Client: My target is the tRNA-splicing endonuclease EndA from Methanosarcina mazei: MNLLKTQLKGDRVLAGKEAVAELYKTGYFGRPKDDGLELSLVEAAYLQSRGKLDIELEGKLLGFRAFFEQASLRQQNFELKYIVYKDLKERGYYVQPSAADFRVYPRGSHPGKSAAKIFVHVLSERQPLSVKLLQESVASAENVHKQFILAVVDEESDLTFYEIKSASPKGEMPEPFPAVKADATFLEDRVIAWDAEASGALYSRGFYGKMLDPERLQLSLVESLYLFSRGVIVVRDRKGKIFSFDEFVEKASEIEGSFLRKYSAYKALRDSGHVVKTGFKFGTHFRVYRKVESIEKIPHSEYLVNVIPEDYEFRLPVMSGAVRLANSVRKRMLFAVEKGEEVEYLDIGRVKM

My starting design is an 81-residue minibinder: SPEVQEEIQKLLKEIQDLAKRAQEMGDPRAARLVQFIARTIKLFLERLLETGDELLLELAKQYIKRLEQRVKQLEQQAEEG

Predicted starting complex, target first:
């Protein structure tokens, strides 16, 4: 049985017109051209490994090793892309290589039936991931109503897939601020509110802080600035001097790394109707509740949130750990991206293909 | 009260002026901090428009005075450089 003869040229593999019927019309491999079929390097390697074609370079037949080595020189990340392409094909997907790595059809669909609904970007676990570029890629996919998936290849060539979406979390809490301020004191690394009535209201209706005893409320620094900025508390030092906002921010920033960035996300989440508490027990900045009705019966929080600058670069093992932990406790992992005065959210979750 | 509301509007203008002066400095980190504080005081003042509480108004005046001192210090450093 004669195999299709093809030619390696640049970063493509060229086949004759007979390949259109044998490869494109039966399996949607490659791109039909005027005089034949153009294959990407990953498609050609996959088809060669399955005995569907022979590949020549300058008149010499290339075995799989020789072709794979040539493809590696001609395409950045070829090895990673081949691993992902092969896996998706073996799972039964139709996959079209593109500038955005892969366009993938959902199960039961193919190019002759519908458009691809999934964009897949390929990375090694060792490669950094720019948040700015990620936000742009997710936005581009969402603008055309496509799912964005990141395929991460580990050092043993095992694959993990992440769905990444923009998010606009909205809570259901009313704004139950008392009109009257309460005195508070900045002590070491936290703030204590002294008025029993105000402390009780902040705790039981607003779900701020934690009661130190039946009359006194203990507040975190982000909780304190939020209440302070709204005139709900007046913050004093040990000598009774009133803090200004700049003095509070300076002292809080000495105590807590990235205080203002954390506060920007805290404020945004509270302003959008959430209850926001520390996520320390989960290794995150915050755990977030859509709704809390009473202090006696607090539900499970819906989100874990980490706050990052807009020029952040993910370390994929760290991102993977955060997403896995959130999933194990049945929460969504959000990354709050600080952009000047605003916060934008990325929802990152592990998915099965 | 109308007198308190008029005073708050004057203070809001002062905050806008301080934020603008901070933008004209050559130190992006200092300008960002001053703008954050200005926005925080602005939020505080906007809530005072809803209540008219004279005690909170006096606190706002203290906060604005402190921010003005900070901006003057930064402007002085820029002129000496």
């Amino acid at each position: 049985m004669n195999l299709l003869k093809t030619q390696l040229k640049g970063d493509r593999v060229l086949a004759g017109k007979e390949a259109v019927a044998e490869l494109y019309k039966t399996g949607y491999f490659g791109r039909p051209k005027d005089d034949g079929l153009e294959l990407s390097l990953v498609e050609a390697a996959y088809l060669q490994s399955r005995g569907k074609l022979d590949i020549e370079l300058e008149g010499k037949l290339l075995g799989f090793r020789a072709f794979f080595e040539q493809a590696s020189l001609r395409q950045q990340n070829f090895e990673l892309k081949y691993i992902v392409y092969k896996d998706l094909k073996e799972r039964g997907y139709y996959v079209q290589p593109s500038a955005a790595d892969f366009r993938v059809y959902p199960r039961g669909s193919h190019p002759g039936k519908s458009a691809a609904k999934i964009f897949v970007h390929v990375l090694s676990e060792r490669q950094p991931l720019s948040v700015k570029l990620l936000q742009e890629s997710v936005a581009s996919a969402e603008n055309v109503h496509k799912q964005f998936i990141l395929a991460v290849v580990d050092e043993e060539s095992d694959l993990t897939f992440y769905e990444i979406k923009s998010a606009s979390p909205k809570g259901e809490m009313p704004e139950p601020f008392p009109a009257v301020k309460a005195d508070a004191t900045f002590l070491e690394d936290r703030v204590i509110a002294w008025d029993a009535e105000a402390s009780g209201a902040l705790y039981s209706r607003g779900f701020y802080g934690k009661m130190l005893d039946p009359e006194r409320l203990q507040l975190s620094l982000v909780e304190s600035l939020y209440l302070f900025s709204r005139g709900v508390i007046v913050v004093r030092d040990r000598k009774g001097k009133i803090f200004s906002f700049d003095e509070f921010v300076e002292k809080a920033s000495e105590i807590e790394g990235s205080f203002l960035r954390k506060y920007s996300a805290y404020k945004a989440l509270r302003d959008s109707g959430h209850v926001v508490k520390t996520g320390f027990k989960f290794g995150t900045h915050f755990r977030v509740y859509r709704k809390v009705e009473s202090i006696e019966k607090i539900p499970h929080s819906e989100y874990l949130v980490n706050v990052i600058p807009e020029d952040y670069e993910f370390r994929l093992p760290v991102m993977s750990g955060a997403v896995r932990l959130a999933n194990s406790v049945r929460k969504r992992m959000l990354f709050a991206v600080e952009k000047g005065e605003e916060v934008e959210y990325l929802d990152i979750g592990r998915v099965k293909m | 009260s109308p007198e308190v509301q008029e005073e708050i509007q004057k203070l809001l203008k002062e905050i806008q002026d301080l934020a603008k002066r901070a933008q004209e400095m050559g130190d992006p980190r200092a300008a960002r901090l001053v703008q954050f504080i200005a926005r925080t005081i602005k939020l505080f003042l906007e809530r005072l428009l809803e209540t008219g509480d004279e005690l909170l108004l006096e606190l706002a005046k203290q906060y604005i005075k402190r921010l003005e001192q900070r901006v003057k210090q930064l402007e002085q450093q820029a002129e000496e450089g």

How does it sit?

Consultant: Its second and third helices face the target. Binder Ile37, Thr40, Ile41, Phe44 and Tyr63 gather around target Phe245, while binder Phe36 lies against target Leu225, Val249, Leu260 and Tyr263. Around this hydrophobic center, binder Arg32, Arg39, Arg66 and Arg70 pair with target Glu338, Glu341, Glu247 and Glu250, respectively. All structures and effects on binding here are computed estimates, not measurements.

Client: I only have budget for mutants that improve binding. Does Leu56→Thr in the binder qualify?

Consultant: It doesn't; predicted binding is flat. Leu56, on the third helix, rests against target Lys181, and threonine hydrogen-bonds to that lysine instead. The exchange seems about even, so the starting design remains our baseline.

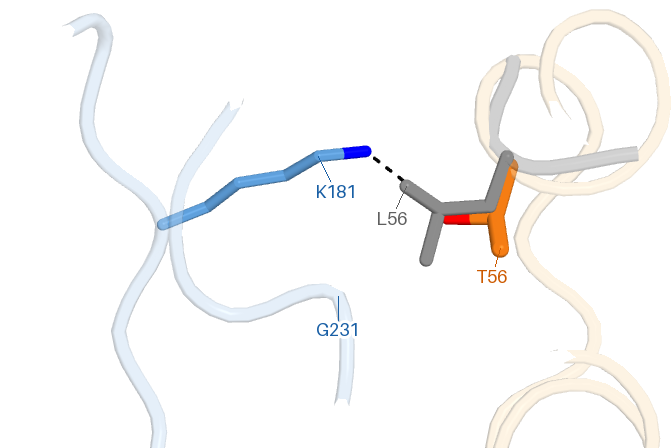
Leu56→Thr, with the old side chain in gray, the new one in orange, and target Lys181 and Gly231 in blue. These views use one predicted model apiece and draw its polar contacts as dashes; the description keeps to bonds found in a majority of the models.

Client: Would the Leu49→Met mutant bind more weakly than the baseline, or more strongly?

Consultant: Probably neither; they are predicted to be roughly equal. Neither side chain makes lasting contact with the target from this second-helix position. Leu49 stays.

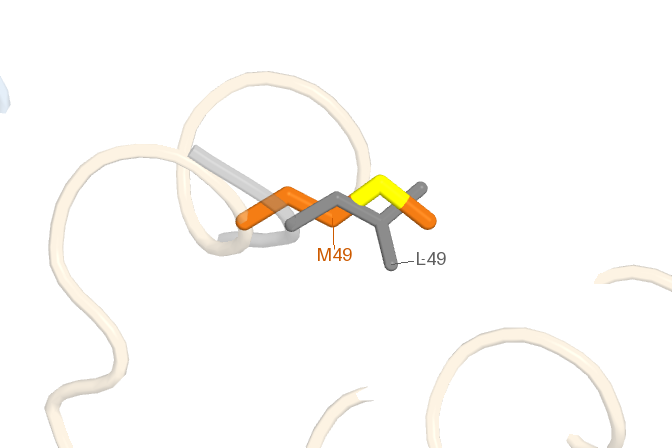
Leu49→Met, with no target residue near enough to show.

Client: What do Ile37→Leu, Thr40→Ala and Tyr63→Phe together do to binding?

Consultant: They are predicted to weaken it. Binder positions 37 and 63 keep their partners, but Ala40 touches only target Phe245, where threonine also reached target Ser229. Shrinking this central side chain may loosen the fit, though no substitution is tested alone. The baseline stands.

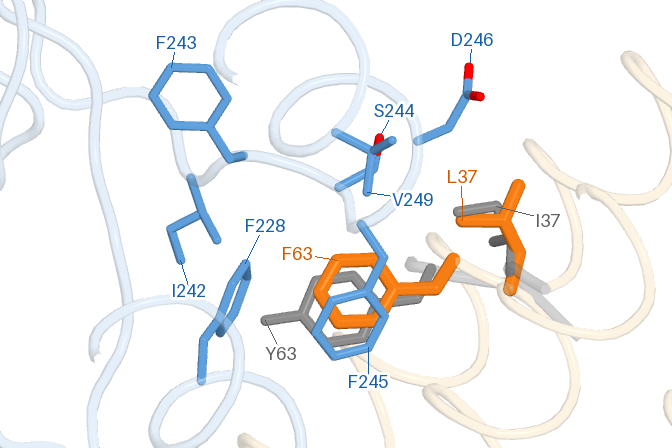
Tyr63→Phe and Ile37→Leu, with target residues including Phe228, Phe245 and Asp246.

Client: Should the Thr40→Ile mutant be considered a downgrade from the baseline?

Consultant: Yes, a large predicted downgrade. Thr40 sits against target Ser229 and Phe245, whereas the mutant cannot be placed reliably on the target. That leaves no trustworthy contacts to explain the loss, and the mutant is set aside.

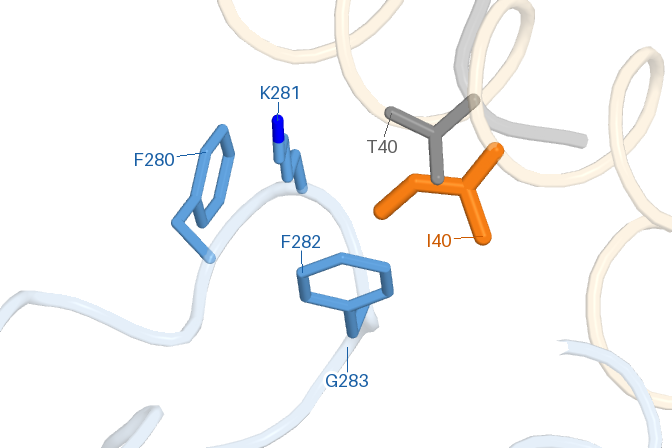
Thr40→Ile, with the baseline overlaid on the mutant's pose, beside target Phe280, Lys281, Phe282 and Gly283.

Client: I am working through a panel of designs: does Thr40→Ile with Leu43→Glu make the binder stick better?

Consultant: Yes, predicted binding improves greatly. Ile40 keeps threonine's contacts with target Ser229 and Phe245 and adds target Leu225. One helical turn along, Leu43 only grazes target Ser229 and Lys267, while Glu43 forms a salt bridge with that lysine.

Since isoleucine alone fares badly, Glu43 makes the difference in this setting, perhaps by settling the helix where isoleucine can fill the hydrophobic patch. Glu43 alone is untested. Both enter the baseline.

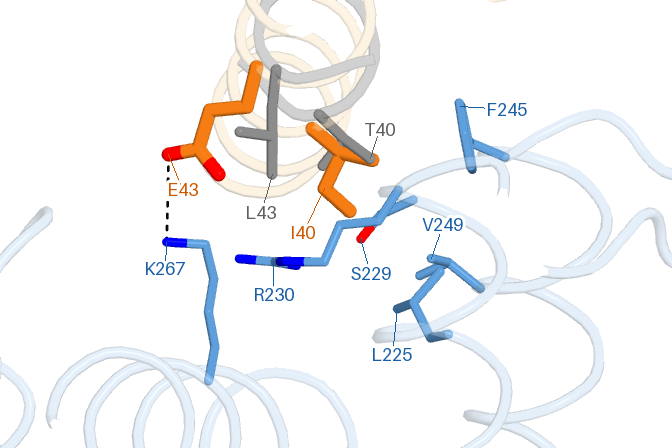
Thr40→Ile and Leu43→Glu, with target residues including Leu225, Ser229, Phe245 and Lys267.

Client: Should I prioritize the mutant with Arg47→Trp, Leu56→Tyr, Tyr63→Val and Arg70→His?

Consultant: No, deprioritize it; predicted binding falls. The original residues meet target Arg230, Lys181, the Phe245 patch and Glu250, respectively. The mutant sits differently, with Trp47 on target Arg103 and Phe119, Tyr56 on target Val144, Val63 on target Glu136 and His70 on target Lys132. Losing an aromatic contact and a salt bridge together may undermine the original placement.

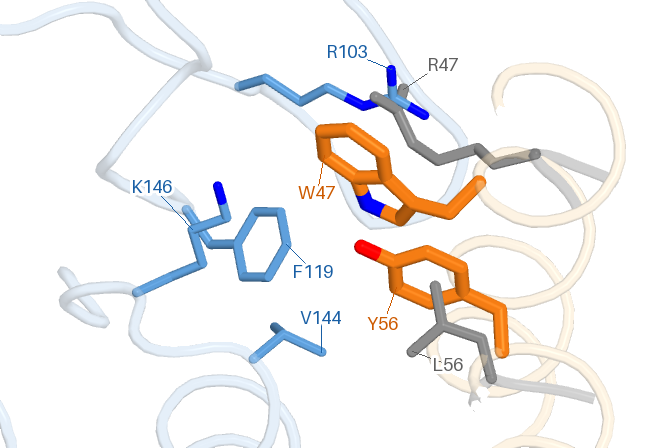
Arg47→Trp and Leu56→Tyr, with the baseline overlaid on the mutant's pose, beside target Arg103, Phe119, Val144 and Lys146.

Client: Does combining Met25→Leu, Ile37→Leu, Glu50→Tyr, Tyr63→Phe and Leu67→Met qualify for my budget?

Consultant: It qualifies; predicted binding goes up slightly, and all five join the baseline. Binder positions 25, 50 and 67 have no consistent target contact before or after. Leu37 keeps target Phe245, Asp246 and Val249 as neighbors. Phe63, lacking the hydroxyl, loses target Phe228 but stays on Ser244 and Phe245. Elsewhere, binder Asp53 reaches target Lys181, and binder Arg66 hydrogen-bonds to target Ser244.

No single substitution earns the credit. Still, tolerance of Leu37 and Phe63 here suggests that Ala40 was the liability in the earlier trio.

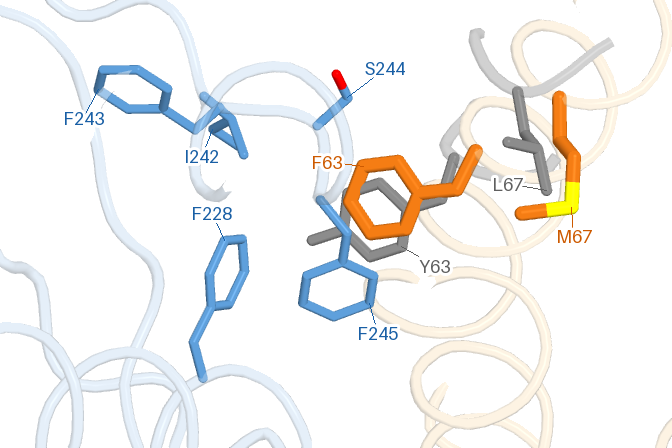
Tyr63→Phe and Leu67→Met, with target residues including Phe228, Ser244 and Phe245.

Client: Would a mutant with Leu33→Trp, Phe36→Leu and Leu56→Gln be weaker or stronger?

Consultant: Much weaker, by prediction. Of Phe36's four target partners, Leu36 retains only Leu260. Leu33 just brushes target Val249 and Leu260, while the bulky Trp33 lies against target Asp246. Position 56 trades target Lys181 for a hydrogen bond to the backbone of target Gly231.

Binder Leu37 also loses target Phe245, and binder Ile40 loses target Leu225. The hydrophobic center appears to loosen, plausibly through loss of the Phe36 ring, although the tryptophan could contribute. None is kept.

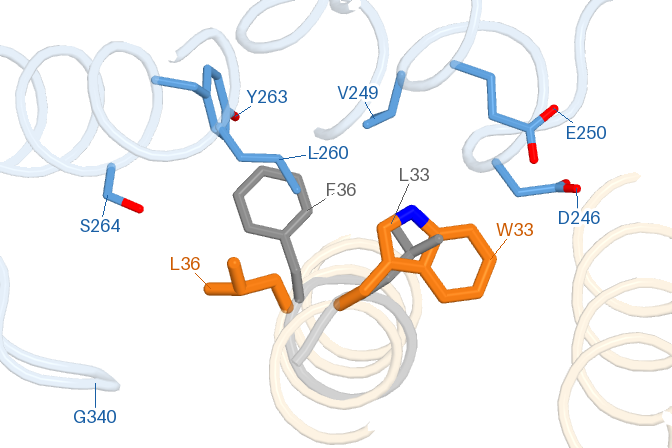
Phe36→Leu and Leu33→Trp, with target residues including Asp246, Val249, Leu260 and Tyr263.

Client: What does Lys13→Glu do to binding?

Consultant: Nothing notable; modelled binding holds steady, and Lys13 stays. This first-helix position doesn't engage the target with either charge. Binder Glu43 loses its bridge to target Lys267 and gains contact with target Arg230, so that particular bridge may be dispensable.

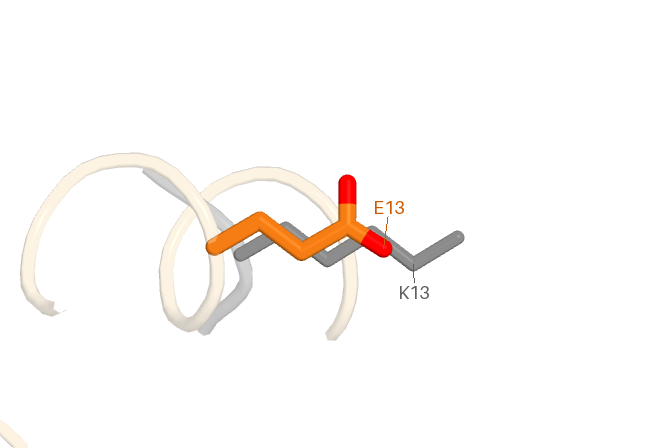
Lys13→Glu, with no target residue close enough to draw.

Client: Is the mutant with Arg39→Met, Leu55→Phe and Gln73→Arg a downgrade?

Consultant: No, a predicted upgrade, and it becomes the baseline. On the second helix, Arg39 leans on target Glu341, whereas Met39 lies against target Tyr263. On the third, Leu55 hardly reaches target Lys181, whereas Phe55 covers both it and target Ile242. Position 73 has no steady partner either way.

Flexible methionine suits an aromatic neighbor, and phenylalanine offers more nonpolar surface. Either could explain the gain, but this mutant cannot separate them.

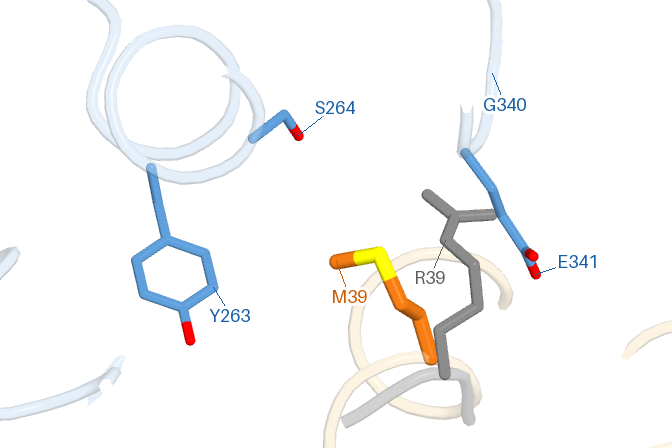
Arg39→Met, with target Tyr263, Ser264, Gly340 and Glu341.

Client: In your view, does Gln35→Arg with Met39→Leu make the binder stick better?

Consultant: No, predicted binding stays roughly where it is. Leu39 gives up methionine's contact with target Tyr263 for target Glu341. Arg35 also reaches that glutamate, where Gln35 has no regular partner, and its positive charge should suit the acidic neighbor. The baseline is unchanged.

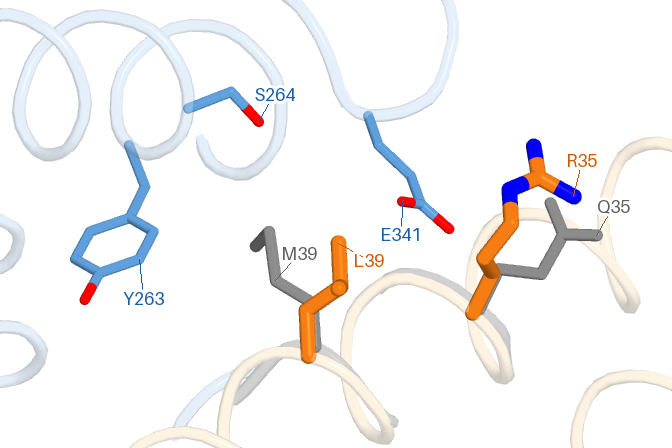
Met39→Leu and Gln35→Arg, with target Tyr263, Ser264 and Glu341.

Client: Should I prioritize Met39→Leu alone?

Consultant: No, deprioritize it; predicted binding falls sharply. Position 39 again moves from target Tyr263 to Glu341. Binder Arg32 also loses its salt bridge to target Glu338, and binder Phe55 leaves target Lys181. Branched leucine may fit less well than the longer methionine. Arg35 apparently compensates in the previous mutant, so a neutral pair can conceal a costly substitution. Met39 stays.

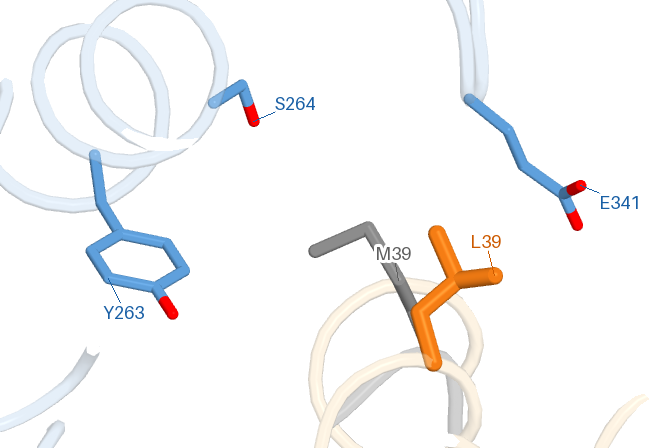
Met39→Leu, with target Tyr263, Ser264 and Glu341.

Client: Does Val4→Ile earn a place in my budget?

Consultant: It doesn't; computed binding is flat. Neither residue holds a target contact from the start of the first helix, so the extra carbon presumably has little to offer. Val4 remains.

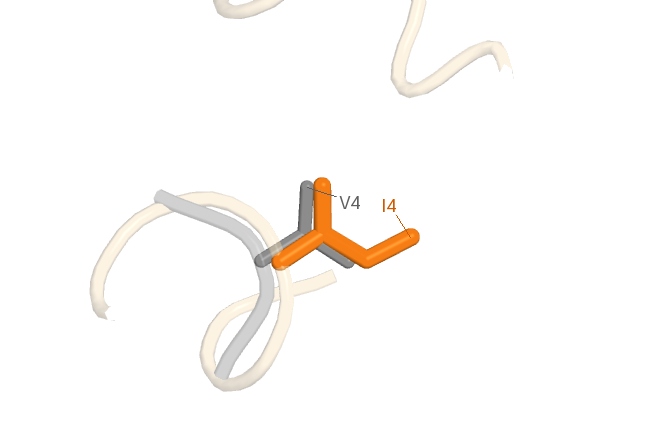
Val4→Ile, with no target residue near enough to show.

Client: Would Phe44→Leu with Phe63→Leu bind more weakly or more strongly?

Consultant: Far more weakly, the prediction says. In the baseline, both rings touch target Phe245. Binder Phe44 also meets target Ser229, including through a backbone hydrogen bond, and binder Phe63 meets target Ser244. The double mutant has no dependable placement. Leucine is hydrophobic too, so ring size or shape probably matters at one or both positions. Both phenylalanines stay.

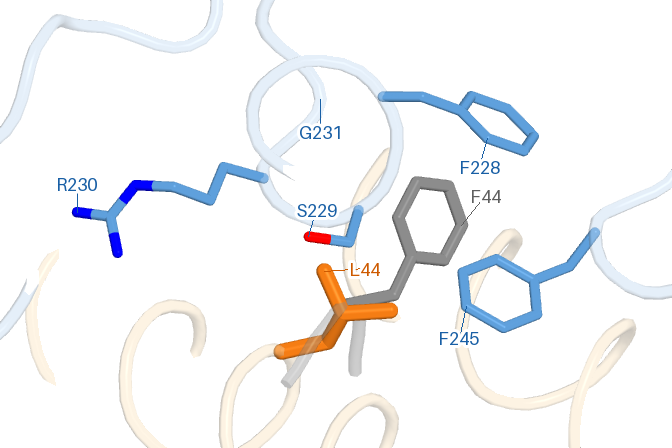
Phe44→Leu, with target Phe228, Ser229, Arg230, Gly231 and Phe245.

Client: Which design is best overall?

Consultant: The one carrying Met25→Leu, Ile37→Leu, Arg39→Met, Thr40→Ile, Leu43→Glu, Glu50→Tyr, Leu55→Phe, Tyr63→Phe, Leu67→Met and Gln73→Arg. It is predicted to bind far better than the start, with a confidently modelled interface.

Its sequence is: SPEVQEEIQKLLKEIQDLAKRAQELGDPRAARLVQFLAMIIKEFLERLLYTGDEFLLELAKQFIKRMEQRVKRLEQQAEEG

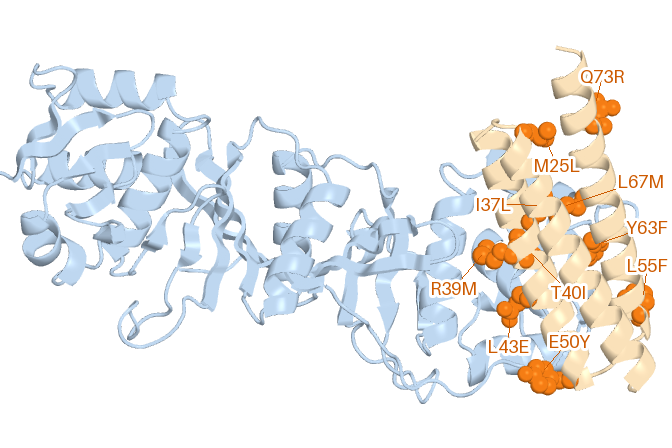
The final complex, with the target in pale blue, the binder in pale orange, and side chains that differ from the start as orange spheres.

Client: What does this target want from a binder?

Consultant: The predictions favor a broad hydrophobic face. Binder Leu37, Ile40, Ile41, Phe44 and Phe63 surround target Phe245, and binder Phe36 spans target Leu225, Val249, Leu260 and Tyr263. The best design extends this face with a flexible Met39 on target Tyr263 and an aromatic Phe55 on target Lys181 and Ile242.

Around it, they favor complementary charges. Binder Glu43 faces target Arg230 and Lys267, and binder Asp53 faces target Lys181. Binder Arg32 pairs with target Glu338, while binder Arg66 and Arg70 meet the target's acidic Asp246, Glu247 and Glu250.

They disfavor Ile40 without Glu43, Leu39 without Arg35, and the combinations that shrink position 40 or replace the rings at 36, 44 or 63 with smaller aliphatic side chains. Single substitutions away from the interface make little predicted difference.